Designing an antibody Fv against an MmcQ/YjbR family protein

The target is an MmcQ/YjbR family DNA-binding protein from Brevundimonas: MTKDEVDALIMALPGAEHSTAYGQPCWRIAGKFLTRLRAEDDSLALDVGSIERRDMLVEVDPEVFHITDHYRPYAYALIRIERVDPDWLKAELASRWRKVALAKLRKAHPEMAEAG

The starting binder, with VH and VL each numbered sequentially: VH: DVQLQESGPSLVKPSQTLSLTCSVTGDTKSFEALSWIRKFPGNRLEYMGYVPKNGPIYYNPSLKSRISITRDTSKNQYYLDLNSVTTEDTATYYCANEDNDYWGQGTLVTVSA VL: DIVLTQSPATLSVTPGNSVSLSCRASQSVVGFLHWYQQKSHESPRLLIKFGNRLASGIPSRFSGSGSGTDFTLSINSVETEDFGMYFCQQGIYQPPTFGGGTKLEIK

All structures and binding effects here are computed, and none of these binders has been made or measured.

1. What does VL Phe50Trp/Gly91Tyr do to the starting design? Prediction: binding is reduced, so the start remains the running best. In CDR-L2, VL Trp50 covers target His18 and Ser19 as phenylalanine did. In CDR-L3, VL Tyr91 rests on target Thr20, where glycine only grazed Pro25. The added bulk may displace the binder, since backbone hydrogen bonds are lost from VH Tyr50 to target Tyr22 and Gly23, and from VL Arg53 to target His18.

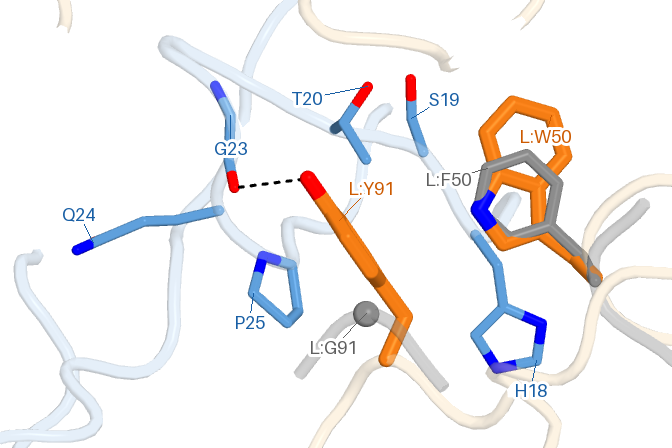
VL Phe50Trp/Gly91Tyr near target His18, Ser19, Thr20 and Pro25, with old side chains gray, new ones orange and target residues blue. Each close-up shows one of several predicted models, with close polar atoms joined by dashes; some don't hold up in repeat predictions, and the text doesn't count them.

2. How does VH Asp99Glu with VL Phe32Trp compare? Prediction: affinity increases, and both replacements enter the running best. VL Trp32, in CDR-L1, keeps phenylalanine's packing against target His18, Pro25 and Trp27 and adds a hydrogen bond to the Ser19 backbone. VH Glu99, in CDR-H3, gives up aspartate's bond to target Thr20, and VH Glu32 and VH Tyr50 lose interactions with target Tyr22. Tryptophan, with its ring NH, is the likelier source of the gain, though the pairing leaves that unproven.

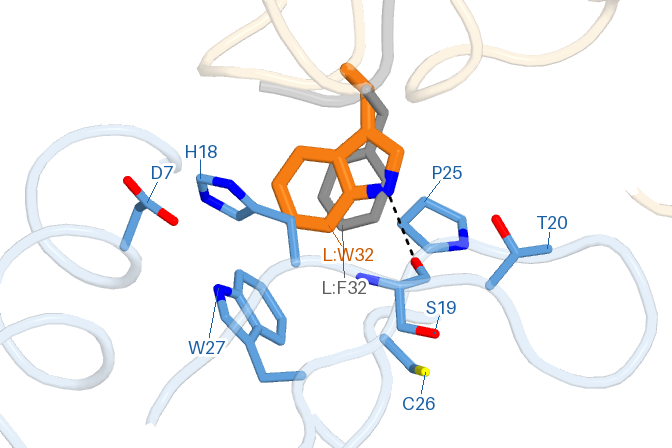
VL Phe32Trp with target His18, Ser19, Pro25 and Trp27.

3. What follows from VL Val30Leu, in CDR-L1? Prediction: the variant ranks worse and is set aside. Both side chains lie against the target helix at Lys3, Asp4 and Asp7, and VL Trp32 even gains contact with target Cys26. These contacts do not explain the decline, though compact valine may fit the helix surface more closely.

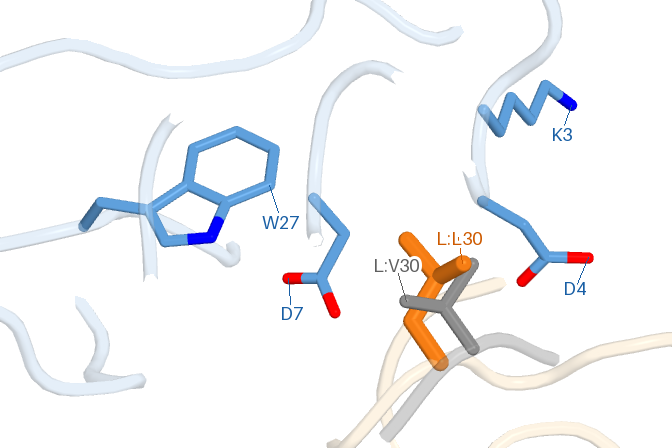
VL Val30Leu beside target Lys3, Asp4 and Asp7.

4. What does VL Phe50Trp do alone? Prediction: binding is greatly diminished, and phenylalanine stays. The larger ring still sits on target His18 and Ser19, but the nearby bond from VL Arg53 to the His18 backbone disappears, as in variant 1. Extra ring area finds no new partner and may crowd this strand.

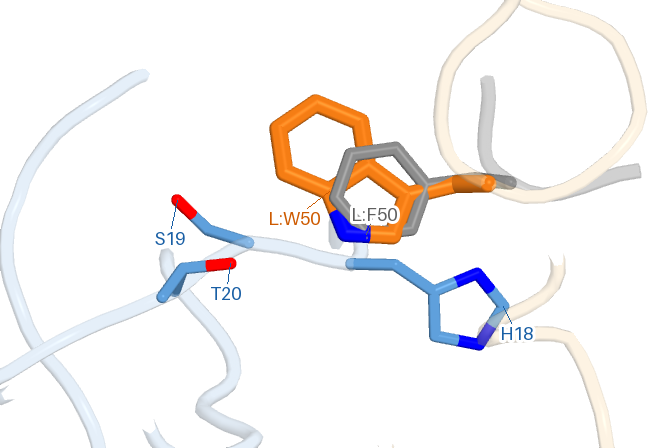
VL Phe50Trp over target His18, Ser19 and Thr20.

5. How does VL Trp32Thr/Phe50Leu fare? Prediction: this is expected to be a much weaker binder and is dropped. It docks differently, with VL Thr32 keeping only target Pro25 from tryptophan's contacts, and VL Leu50 touching target His18, Thr20 and Pro25 in place of His18 and Ser19. Removing both rings probably takes away the broad surface that holds the binder in position.

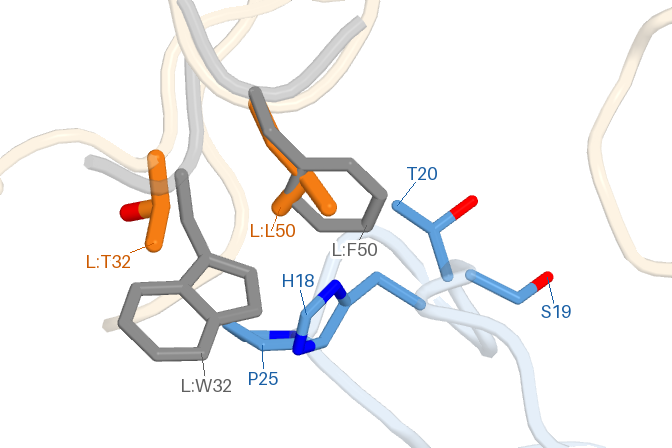
VL Trp32Thr/Phe50Leu near target His18, Ser19, Thr20 and Pro25, with the old binder laid onto the new pose.

6. What is the effect of VL Val30Thr/Phe50Gln? Prediction: affinity decreases sharply, and the running best stands. Polar groups replace nonpolar ones that faced the target helix and the His18–Ser19 strand. The variant cannot be placed reliably on the target, so its contacts are unknown and neither replacement can be singled out.

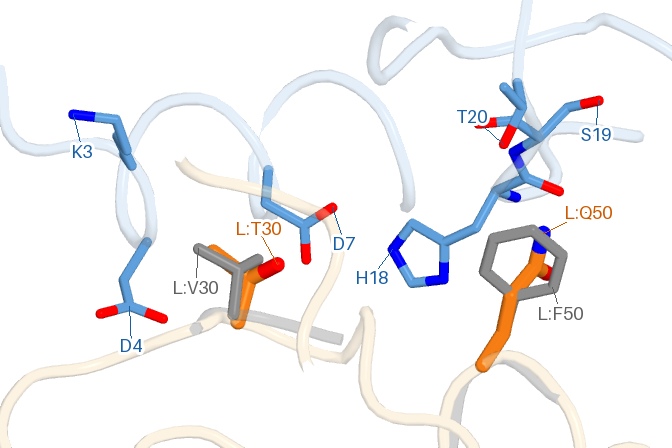
VL Val30Thr/Phe50Gln laid onto the earlier design's pose, near target Lys3, Asp4, Asp7, His18 and Ser19.

7. What happens with VL Phe50His? Prediction: binding is reduced, so phenylalanine is kept. Histidine meets the same target residues, His18 and Ser19. Its smaller, more polar ring may cover them less well and cost more to remove from water.

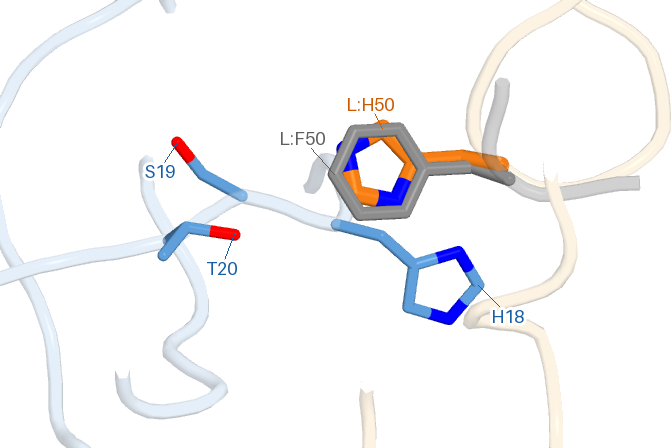
VL Phe50His over target His18, Ser19 and Thr20.

8. What does VL Trp32Tyr change? Prediction: the variant ranks far worse and is discarded. Tyrosine still packs against target His18 and Pro25, but loses Trp27 and hydrogen-bonds to the backbone of Cys26 instead of Ser19. Tryptophan's fused rings seem better shaped to span these strands while placing a donor at Ser19.

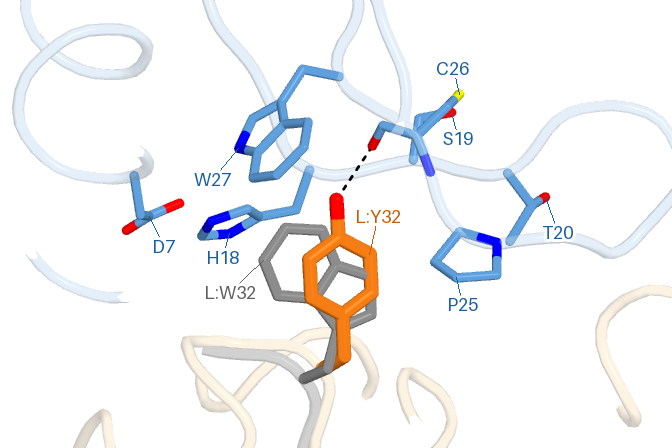
VL Trp32Tyr among target His18, Ser19, Pro25, Cys26 and Trp27.

9. How does the design respond to VL Val30Tyr? Prediction: binding is strongly diminished, and valine stays. No dependable model of the complex emerges, so new contacts cannot be read. A large ring may lack room where valine meets target Lys3, Asp4 and Asp7.

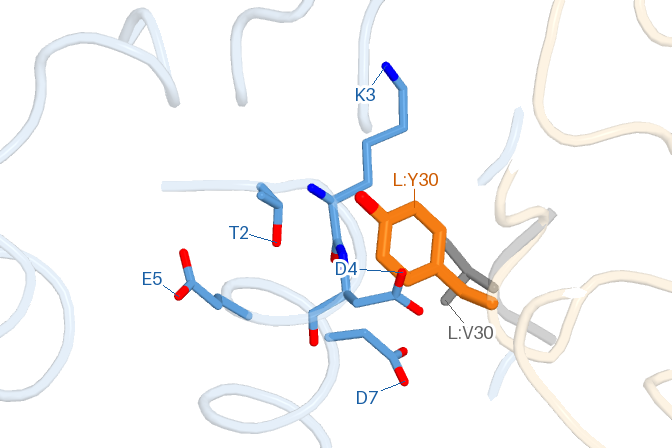
VL Val30Tyr laid onto the earlier design's pose, beside target Lys3, Asp4 and Asp7.

10. And VL Val30Gly? Prediction: a much weaker binder is expected, and the running best is unchanged. The binding arrangement shifts, and glycine has no lasting hold on the target. Losing valine removes packing against the helix and may also make CDR-L1 more flexible.

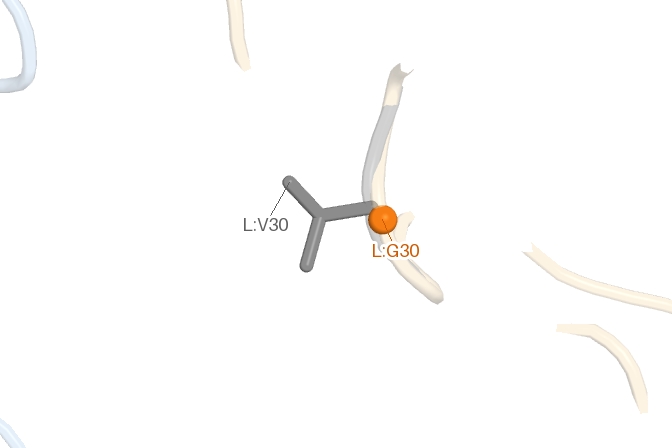
VL Val30Gly with the old binder laid onto the new pose, where no target residue is close enough to be drawn.

11. What comes of VH Ala33Leu, in CDR-H1? Prediction: binding is improved, making this the running best. Alanine made no consistent contact, whereas leucine reaches Tyr22 in a target loop. VH Tyr50 loses its packing on that tyrosine and its bond to the target Gly23 backbone. Nonpolar contact between leucine and the aromatic ring plausibly outweighs those losses.

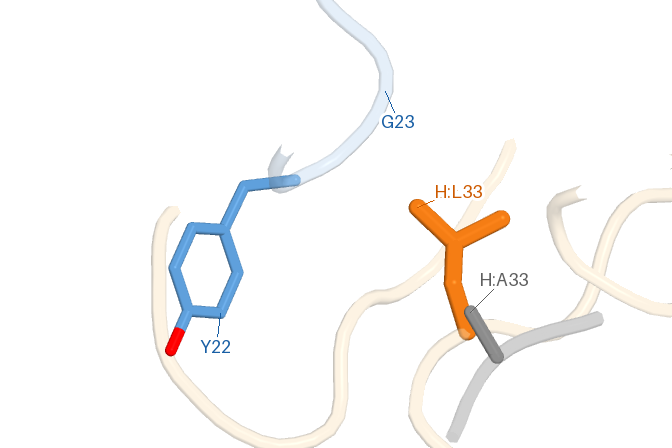
VH Ala33Leu next to target Tyr22 and Gly23.

12. How does VL Trp32Tyr behave with VH Leu33 present? Prediction: affinity decreases greatly, and tryptophan is retained. As in variant 8, target Trp27 goes uncontacted and the backbone bond moves from Ser19 to Cys26. VH Glu98 also comes away from target Thr20. The preference for tryptophan thus holds in both backgrounds.

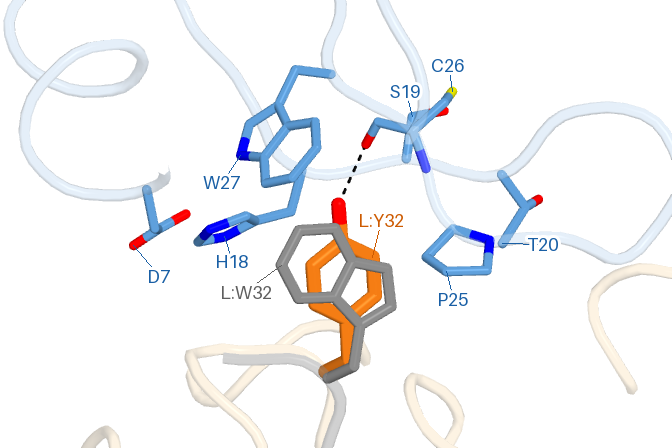
VL Trp32Tyr with target His18, Ser19, Thr20, Cys26 and Trp27.

13. What does VL Arg53Thr do in CDR-L2? Prediction: binding is essentially unchanged, and the running best keeps arginine. The shorter threonine no longer reaches the target His18 backbone. That hydrogen bond therefore seems to add little, and its loss alone is unlikely to explain variants 1 and 4.

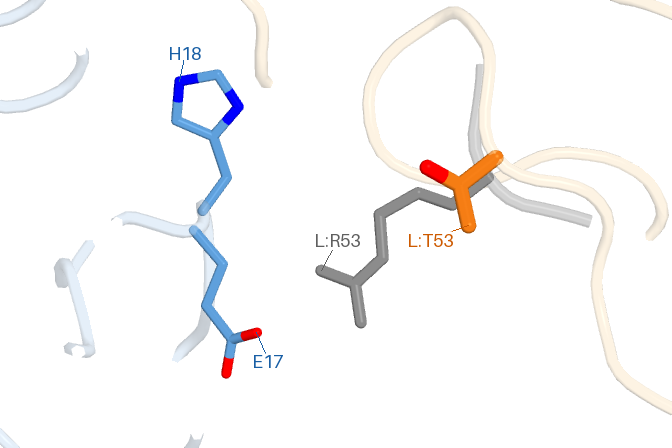
VL Arg53Thr near target Glu17 and His18.

14. Where does VL Trp32Ile rank? Prediction: it ranks far worse and is not carried forward. Isoleucine preserves contact with target His18 and Pro25, but misses Trp27 and has no side-chain donor for the Ser19 backbone. Hydrophobicity alone appears insufficient here.

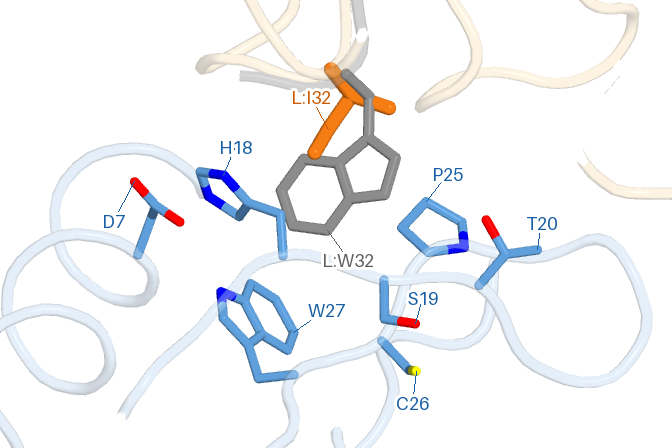
VL Trp32Ile among target His18, Ser19, Pro25 and Trp27.

15. What results from VL Phe50Asn? Prediction: binding is greatly reduced, so the running best holds. Asparagine touches target His18 and hydrogen-bonds to its backbone, but leaves Ser19, while VL Ile92 loses target Lys3. The new polar bond seems a poor exchange for phenylalanine's flat, nonpolar face.

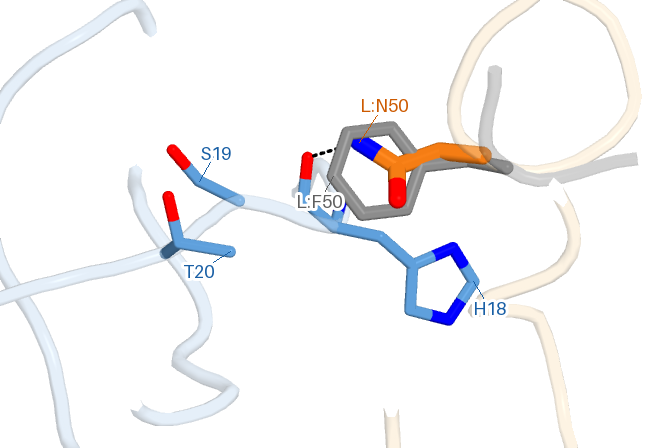
VL Phe50Asn by target His18, Ser19 and Thr20.

16. What does VL Ile92Phe do in CDR-L3? Prediction: the replacement boosts binding and joins the running best. Phenylalanine keeps isoleucine's contacts with target Lys3 and Pro25 but not Leu37. Elsewhere, VH Asn54 meets target Tyr22 and VL Trp32 meets target Cys26. VH Glu98 trades packing on target Thr20 and a bond to the Tyr22 backbone for a hydrogen bond to Thr20, and VL Gln94 leaves target Ala39. The ring may suit the nonpolar proline and lysine stem, though the wider adjustment could matter as much.

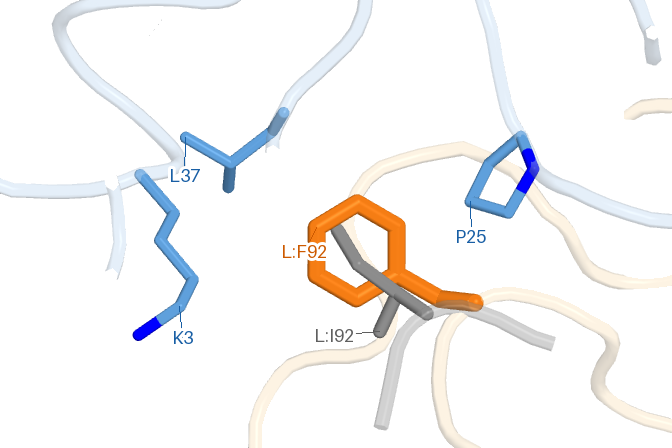
VL Ile92Phe with target Lys3, Pro25 and Leu37.

The overall best carries VH Ala33Leu/Asp99Glu and VL Phe32Trp/Ile92Phe. It has a confidently modelled interface and is expected to be a far stronger binder than the start: VH: DVQLQESGPSLVKPSQTLSLTCSVTGDTKSFELLSWIRKFPGNRLEYMGYVPKNGPIYYNPSLKSRISITRDTSKNQYYLDLNSVTTEDTATYYCANEENDYWGQGTLVTVSA VL: DIVLTQSPATLSVTPGNSVSLSCRASQSVVGWLHWYQQKSHESPRLLIKFGNRLASGIPSRFSGSGSGTDFTLSINSVETEDFGMYFCQQGFYQPPTFGGGTKLEIK

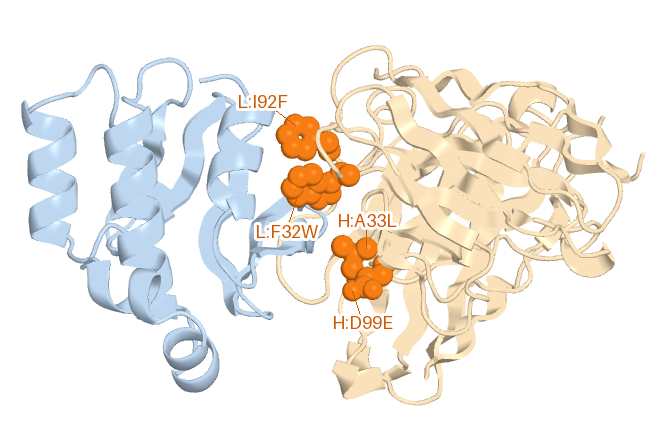
The final complex, with the target pale blue, the binder pale orange and side chains that differ from the start as orange spheres.

For this target, the predictions favor aromatic cover of the strands bearing His18, Ser19, Pro25 and Trp27. VL 32 does best as tryptophan, which packs across them and bonds to the Ser19 backbone. VL 50 does best as phenylalanine, on target His18 and Ser19. Against the target helix, VL 30 favors compact valine, while phenylalanine at VL 92 bridges target Lys3 and Pro25.

On the heavy chain, leucine is favored over alanine at VH 33, although in the final model it is VH Pro52 and VH Asn54 that pack on target Tyr22. Hydrogen bonds from VH Glu98 to target Thr20, VH Tyr50 to target Gln24 and VL Ser28 to target Asp4 are also present, but their individual worth is untested. VL 53 tolerates losing its bond.

The predictions argue against tyrosine or isoleucine at VL 32, larger or more polar side chains at VL 50, and either enlarging or removing the side chain at VL 30. At VL 32 and VL 50, a different hydrogen bond does not appear to make up for a well-fitted ring.